# Fitting a nanobody around a histidine of PTS subunit IIA

A histidine on a β-strand, with helices and loops around it, marks this site on the PTS sugar transporter subunit IIA from Lactobacillales. The binder was a 113-residue nanobody. All structures and changes in binding were predicted by computation, and none was checked by measurement.

Target: MDIRDLLLKNVMIMDLKGTTKEAVIDEMVAKYHAEGIVTDADEYRNDILKRESESTTGIGEGIAMPHAKDSAVTRATVLFAKSTKGVDFNALDGQPVHLFFMIAAPEGANNEHLAALAALSSTFDQ

Starting nanobody: QVQLQESGGGLVQAGGSLRLSCAASGNTSYLIMMGWYRQAPGKEREFVAAITRKRYTKYADSVKGRFTISRDNAKNTVYLQMNSLKPEDTAVYYCASTLEAYWGQGTQVTVSS

This is the structural model for those sequences.
């Protein structure tokens, strides 16, 4: 799957206001909800936080990829968000995260979810 | 498009060591981050260790100082050196690629007292 198929031009946050992990996740989920990608913001937020609690999605060098499959997701989408100050995401390299790619997929969309993760990973593997 | 194959599991006495391997094949561009997870019967899967292509590492608190993750980028292989093994380390160990995009089938590690 081409990453361009997953990135919607209107699903971007260029200046995250939150200063904590939970606050920036809330902002990103709220954007997904406002754009109609996520129909139940509280349910999706909880799934994202549950996945994040298993292990950080802060993969290093300022990047995190919060993700969850959820029946409230209407289509596979990647949301891009930027934090100028950075947020402590307990990232693998111990650095704050500035660039977020929240990957949303419907509950039964294994192929799309995997393709999104693979495409993003390829992009950031310098 | 990526396949992961674990090996190196087995039966070992408490205090012993094992080295797990995870060989990856296919499109290696998906292998920015590799990790190990484990699942004991009747318990939820838990994170064990992760390593990035640039060799940043993270460990679960329960294994710090005993387990070491490493990788050979030329062979597309990730290793988990498990020392000072305890009965509570008994589980099926799974290799996973970048953020669980791909999983291996698992290898059993059994630590007897």
């Amino acid at each position: 799957m081409d990453i361009r198929d997953l990135l919607l031009k209107n699903v971007m946050i260029m200046d995250l206001k939150g200063t904590t992990k939970e606050a920036v996740i809330d902002e990103m989920v709220a954007k997904y909800h406002a754009e109609g990608i996520v129909t139940d913001a509280d349910e999706y937020r909880n799934d994202i936080l549950k996945r994040e609690s298993e292990s950080t999605t802060g993969i290093g060098e300022g990047i995190a990829m919060p993700h969850a499959k959820d029946s409230a997701v209407t289509r596979a989408t990647v949301l891009f968000a930027k934090s100028t100050k950075g947020v402590d995401f307990n990232a693998l390299d111990g650095q704050p995260v500035h660039l977020f790619f929240m990957i949303a997929a419907p509950e039964g969309a294994n192929n799309e979810h995997l393709a999104a993760l693979a495409a993003l990973s390829s992009t950031f593997d310098q | 498009q990526v396949q992961l194959q674990e090996s190196g599991g087995g039966l070992v006495q408490a205090g012993g060591s094992l080295r797990l391997s995870c060989a990856a094949s296919g499109n290696t561009s998906y292998l920015i981050m590799m990790g190990w997870y484990r699942q004991a019967p009747g318990k939820e899967r838990e994170f064990v260790a992760a390593i990035t292509r640039k060799r940043y590492t993270k460990y679960a608190d329960s294994v710090k100082g005993r387990f070491t993750i490493s990788r050979d980028n030329a062979k597309n292989t990730v290793y988990l050196q498990m020392n000072s093994l305890k009965p509570e380390d008994t589980a099926v160990y799974y290799c996973a690629s970048t953020l669980e995009a791909y999983w291996g089938q698992g290898t059993q590690v059994t630590v007897s007292s």

Numbering is sequential along each chain and follows no antibody scheme. Initially, the binder's CDR3 met that histidine, target H67, and nearby R51; CDR2 reached target E61, N90, L92 and D93; CDR1 touched target I59 and L92; and the framework met target S55. Each round made replacements in the parent, the best design so far.

## Round 1: S29K + Y56H

S29K + Y56H was predicted to be harmless but no gain, so the parent stayed. In CDR1, S29 had grazed target S122, while lysine found no steady partner. In CDR2, histidine kept the tyrosine's contact with target D93 and added L92.

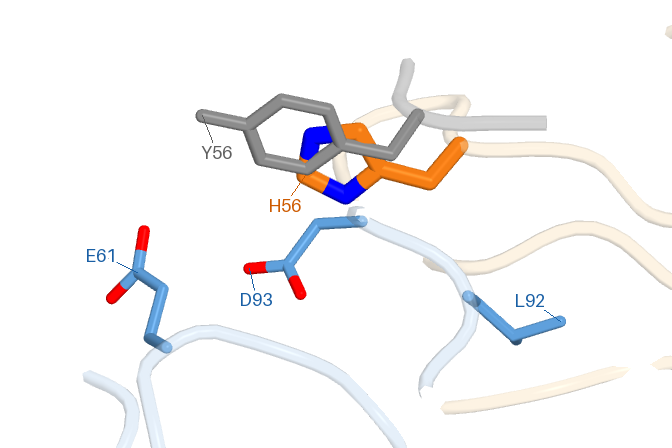
Y56H near target E61, L92 and D93, with the old side chain gray, the new one orange and target residues blue. Each close-up shows one of several predicted models, with close polar atoms joined by dashes; a bond that most other predictions lack is treated as absent in the text.

## Round 2: E100D

E100D was computed to be favorable and became the parent. This CDR3 glutamate had formed a salt bridge with target R51 and a hydrogen bond to H67. Aspartate gave up the hydrogen bond but kept the bridge and nestled against R51. The shorter, less flexible acid may suit that distance better.

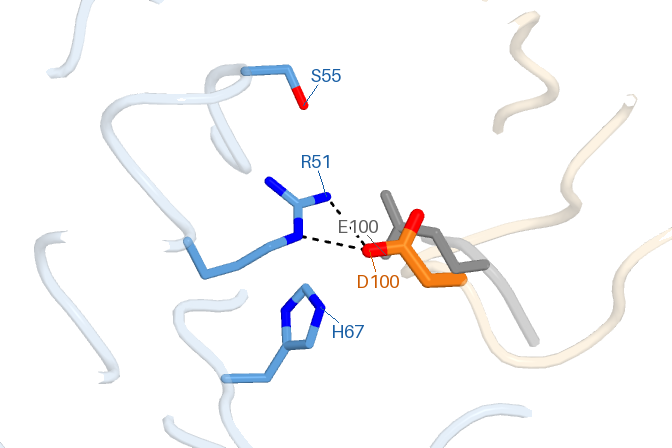
E100D with target R51, S55 and H67.

## Round 3: Y56V

With Y56V, predicted affinity fell, and the parent was kept. The tyrosine now lay across target L92 and D93, whereas valine reached only D93. A short branched side chain probably covers too little of this loop, even though binder L99 gained contact with target I59.

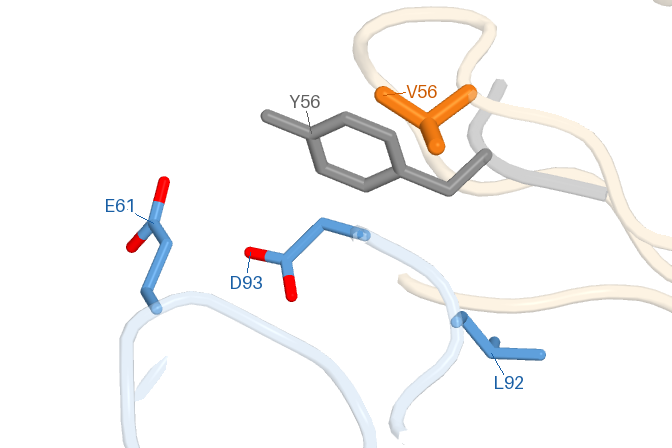
Y56V beside target E61, L92 and D93.

## Round 4: T57A + A101L

T57A + A101L was predicted to stabilize the complex, and both were carried forward. Binder position 57 only brushed target L92, before and after. In CDR3, A101 had lacked a steady contact, but leucine settled against target N111, L114 and A115, with a backbone hydrogen bond to N111. Burying that helical surface is a plausible explanation, though the replacements were not separated.

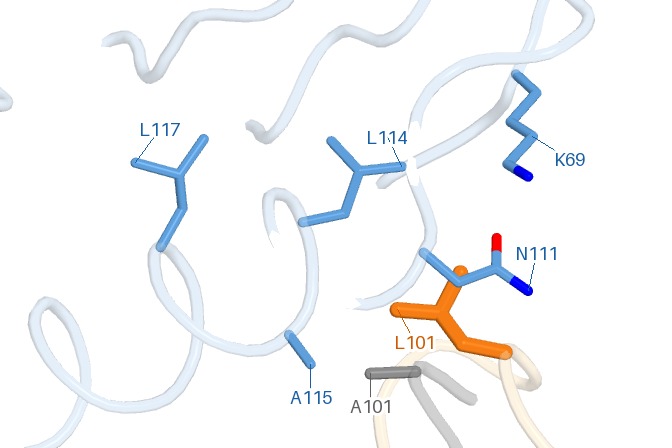
A101L among target K69, N111, L114, A115 and L117.

## Round 5: M33I + T52S + T98G

Predicted affinity rose with M33I + T52S + T98G, which became the parent. Isoleucine kept the methionine's hydrophobic contacts with target I59 and L92, serine drew back from the same pair, and glycine lost a faint touch on target A118. The new contacts lay elsewhere: binder Y30 hydrogen-bonded to target E112 and reached A119, while binder L99 traded target I103 for M65. The loops may have seated better, but no single replacement can be credited.

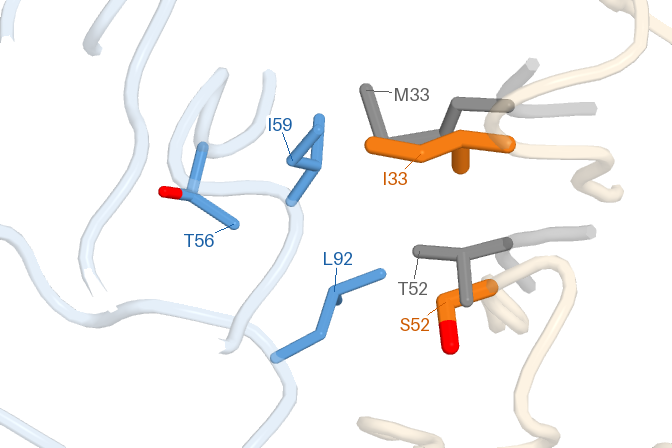
M33I + T52S near target T56, I59 and L92.

## Round 6: S29T + Y30W + L99I

S29T + Y30W + L99I was computed to be unfavorable and was dropped. Tryptophan covered the same stretch of target helix as Y30 but lacked its hydrogen bond to E112. Isoleucine held target H67 and A118 but missed M65, and threonine lost a marginal contact with A119. Binder D100 also lost a hydrogen bond to target S55, so several small losses may have added up.

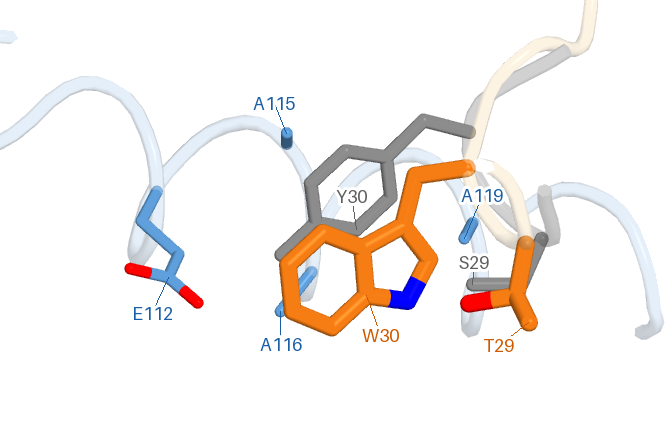
S29T + Y30W along target E112, A115, A116 and A119.

## Round 7: K54N

K54N was predicted to destabilize the complex severely and was rejected. The CDR2 lysine had formed a salt bridge with target E61; asparagine, shorter and neutral, made no lasting contact. Binder Q1 and Y30 also let go of target E112, suggesting that this charge pair helps position the whole nanobody.

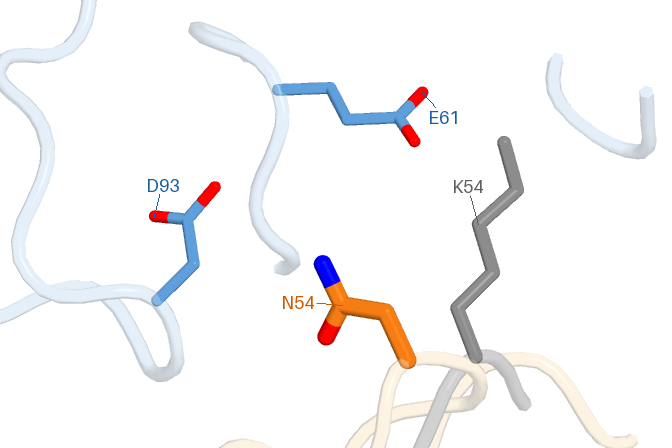
K54N near target E61 and D93.

## Round 8: I32L + Y56W

I32L + Y56W was predicted to be harmful, leaving the parent in place. In CDR1, I32 had touched target I59, M65, A118 and S122, and leucine retained only S122. Tryptophan added target G60 and E61 to L92 and D93, but its broader footprint did not rescue the pair.

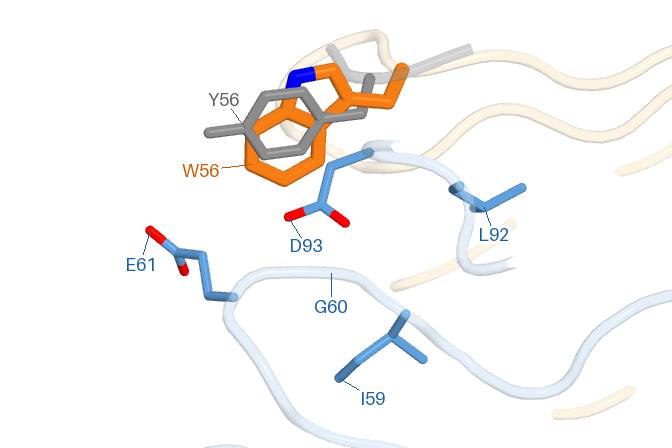
Y56W against target I59, G60, E61, L92 and D93.

## Round 9: I33M + S52T + L101A

I33M + S52T + L101A, three reversions, sent predicted affinity sharply down and was discarded. Methionine and threonine contacted target L92 but not I59. Alanine lost the leucine's hold on target N111 and A115, merely skimming L114 and L117. The nanobody shifted, releasing target E112 and pairing its R53 with target D125.

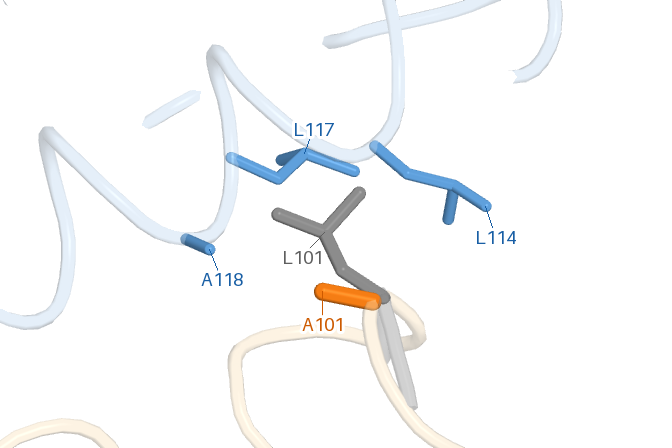
L101A near target L114, L117 and A118, with the old binder laid onto the new pose.

## Round 10: S52Q + L101R + Y102W

S52Q + L101R + Y102W was computed to be unfavorable and went no further. Glutamine gained a hydrogen bond to the backbone of target I59, but neither new CDR3 residue made steady contact. Gone were the leucine's helix contacts and Y102's hydrogen bond to target E112. Arginine is probably a poor match for the nonpolar patch at target L114 and A115.

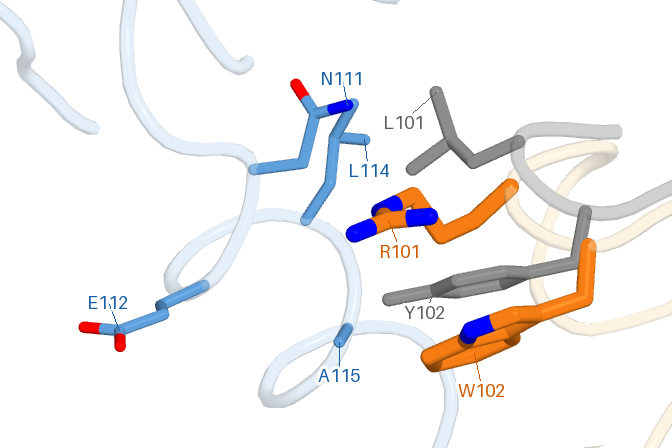
L101R + Y102W by target N111, E112, L114 and A115.

## Round 11: Y30P + Y102F

Predicted affinity fell with Y30P + Y102F, so the parent stood. Proline abandoned the target helix that Y30 had covered. Phenylalanine still rested on target A115 but had no hydroxyl to offer E112. Both tyrosine hydrogen bonds to that glutamate were thus removed, and binder L99 lost its backbone bond to target H67.

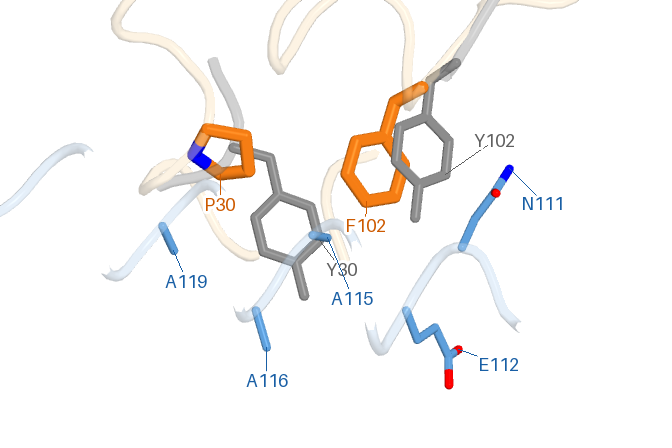
Y30P + Y102F with target N111, E112, A115, A116 and A119.

## Round 12: Y30M + K54H

Y30M + K54H was predicted to be very harmful and was not kept. Methionine touched only target A118, leaving the tyrosine's partners behind. Histidine hydrogen-bonded to target E61 but, being mostly uncharged, offered no salt bridge. With both ends of the interface altered, the pose shifted.

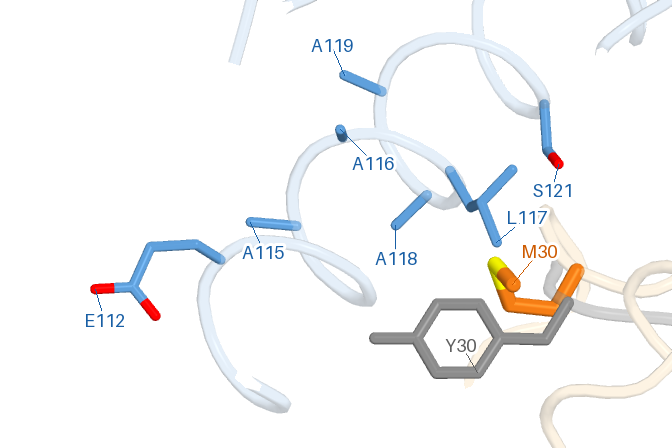
Y30M near target E112, A115, A116, A118 and A119.

## Round 13: I32L

I32L alone left predicted affinity about level, and the parent was retained. Leucine lost target I59 but kept M65, A118 and S122. Its tolerance here points to Y56W, alone or in combination, as the problem in round 8.

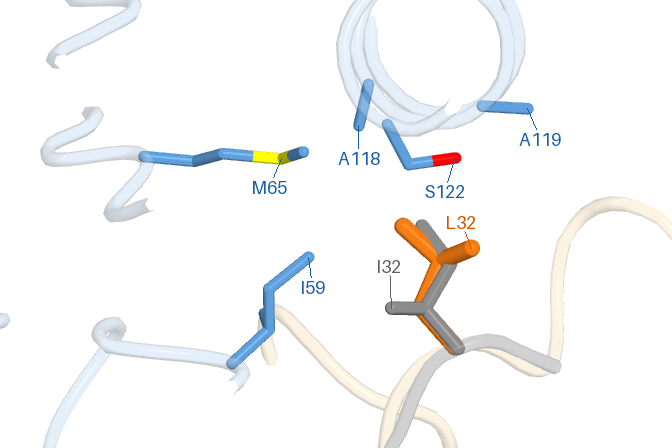
I32L among target I59, M65, A118, A119 and S122.

## Round 14: I33M + K54Y + D100N

I33M + K54Y + D100N was predicted to destabilize the complex and was set aside. Methionine kept target I59 and L92 and added T57. Tyrosine leaned on target I59 and E61 without the lysine's charge, and asparagine only grazed target R51, E54 and S55. The pose moved, and the loss of both salt bridges likely outweighed the added packing.

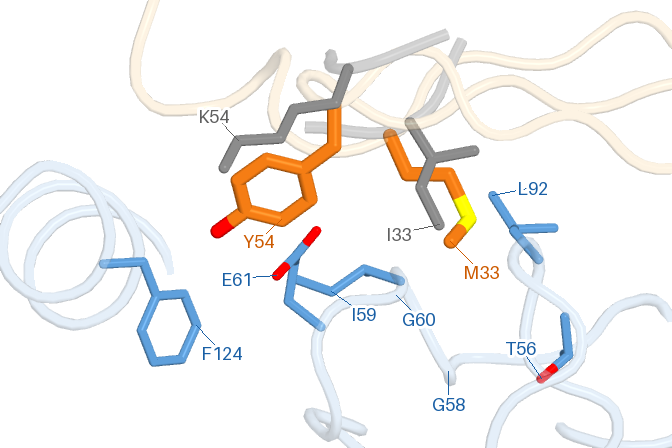
I33M + K54Y near target T56, I59, E61 and L92.

## Round 15: S29W + L101T

S29W + L101T was computed to be strongly unfavorable and was rejected. Tryptophan reached target S122, where serine had brushed A119. Threonine, smaller and more polar than leucine, kept only target L114. As in round 9, a smaller residue 101 accompanied a shifted pose and the release of target E112.

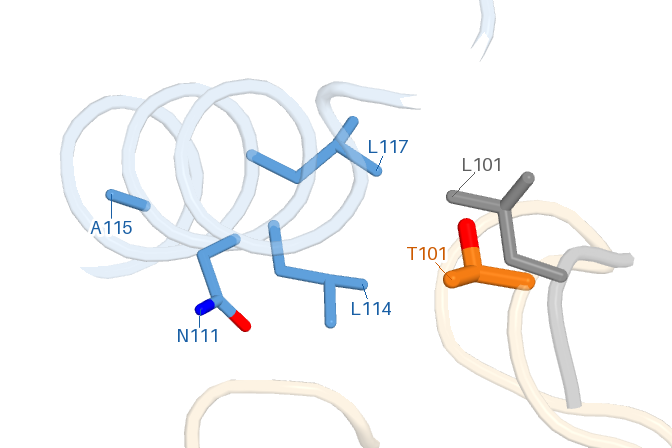
L101T beside target N111, L114, A115 and L117.

## Round 16: S29H + A50L + L99V

Predicted affinity dropped steeply with S29H + A50L + L99V, and the parent remained. Histidine made a backbone hydrogen bond to target S121, and leucine contacted target S55 and L92, where alanine had only skimmed L92. Valine held target H67 but exchanged M65 and A118 for L117. The pose shifted away from target E112; the contacts do not single out a cause.

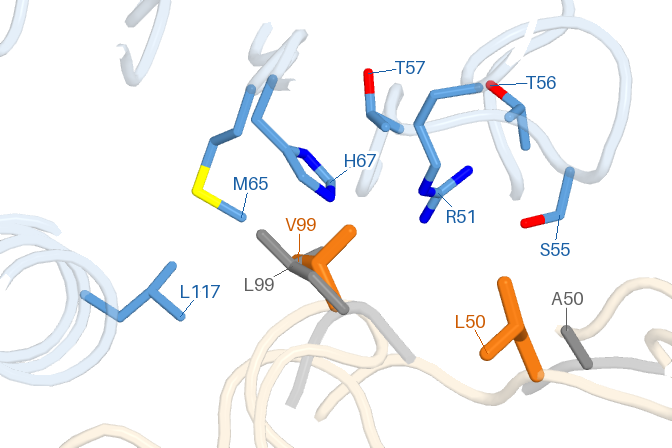
A50L + L99V near target S55, M65, H67 and L117.

## Round 17: K54L + L99R + L101T

K54L + L99R + L101T was predicted to be highly destabilizing and was discarded. No reliable pose emerged, so new contacts could not be assigned. The replacements removed the charge facing target E61, put a charge where leucine had met target M65 and H67, and shortened the side chain at target L114.

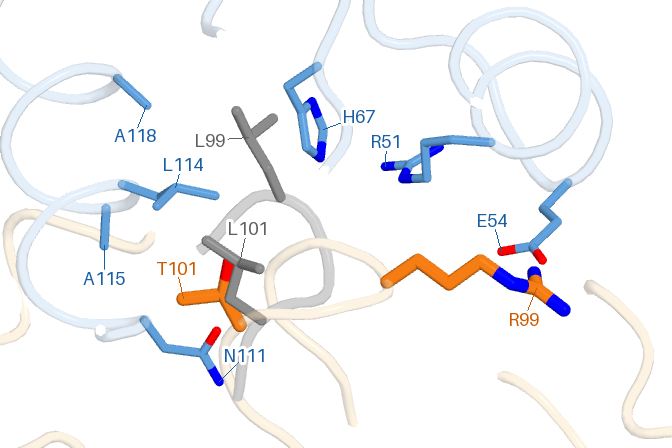
L99R + L101T near target R51, H67, N111 and L114, with the variant laid onto the earlier design's pose.

## Round 18: S29P + Y56G

S29P + Y56G lowered predicted affinity greatly and was not adopted. Proline sat closer to target A119 than serine had, but glycine lost target D93 and scarcely reached L92. Binder Q1 and Y30 again released target E112. Removing the ring plausibly hurt, as in round 3, although proline may also have constrained CDR1.

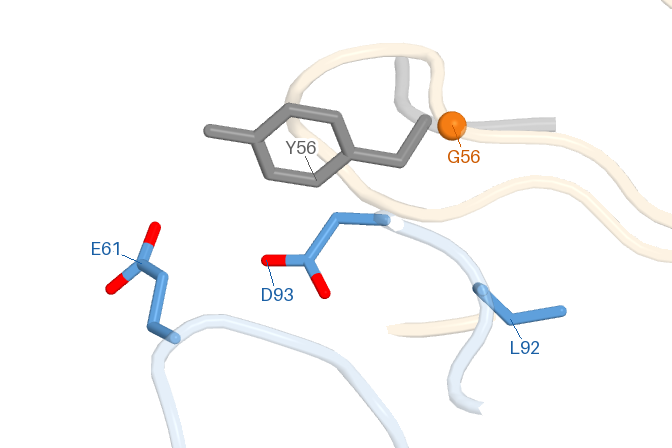
Y56G beside target E61, L92 and D93.

## Round 19: Y30F + S52I + D100N

Y30F + S52I + D100N was computed to be very unfavorable, and the parent was kept. It removed the hydroxyl that bonded to target E112, added bulk near target I59 and L92, and neutralized the partner of target R51. The modelled pose was too uncertain to apportion the loss.

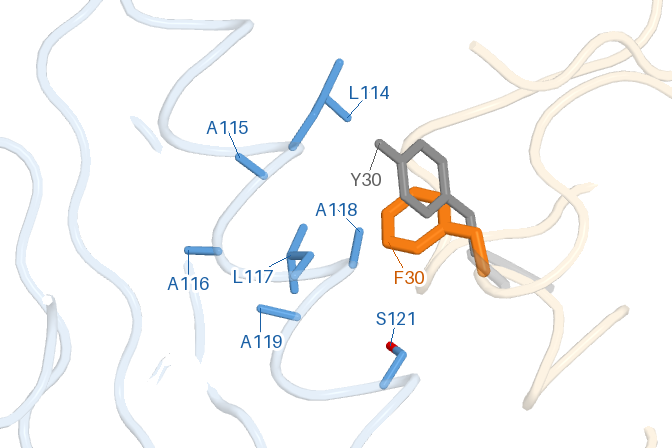
Y30F near target A115, A116, A118 and A119.

## What this target wants

The best design came from round 5 and carried M33I + T52S + T57A + T98G + E100D + A101L. Its predicted binding was far better than that of the starting nanobody, with moderate confidence in the interface.

Final nanobody: QVQLQESGGGLVQAGGSLRLSCAASGNTSYLIIMGWYRQAPGKEREFVAAISRKRYAKYADSVKGRFTISRDNAKNTVYLQMNSLKPEDTAVYYCASGLDLYWGQGTQVTVSS

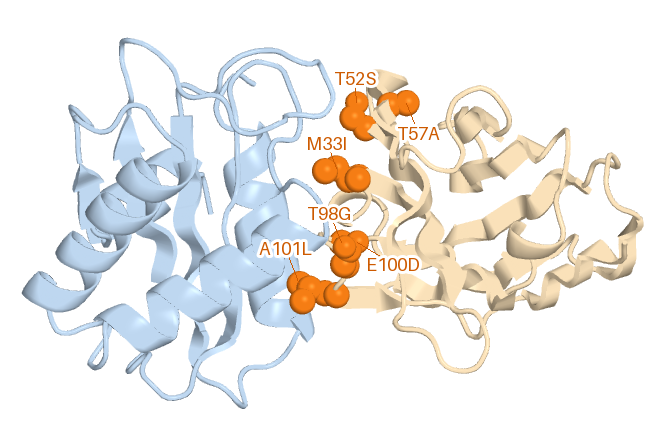
The final complex, with the target pale blue, the binder pale orange and side chains that differ from the start as orange spheres.

The predictions favored two charge pairs: binder K54 with target E61, and binder D100 with target R51, where aspartate outdid glutamate. They also favored aliphatic side chains on the nonpolar surfaces: binder I33 at target I59 and L92, isoleucine or leucine at 32 against target M65 and A118, L99 at target M65 and H67, and L101 at target L114 and A115.

Binder tyrosines 30 and 102 suited the alanine-rich target helix, resting on it while hydrogen-bonding to E112. Binder position 56 appeared to need a medium-sized ring, tyrosine or perhaps histidine, over target L92 and D93. Binder Y37 and F47 at target S55, and K58 at target N90, persisted but were never varied.

The predictions argued against neutralizing either salt bridge, shrinking or charging binder 99 or 101, replacing the tyrosines at target E112, and making 56 very small or very large. Much of this rests on combined replacements, so it is firmest for positions 54, 56 and 100, where single replacements changed the predicted outcome.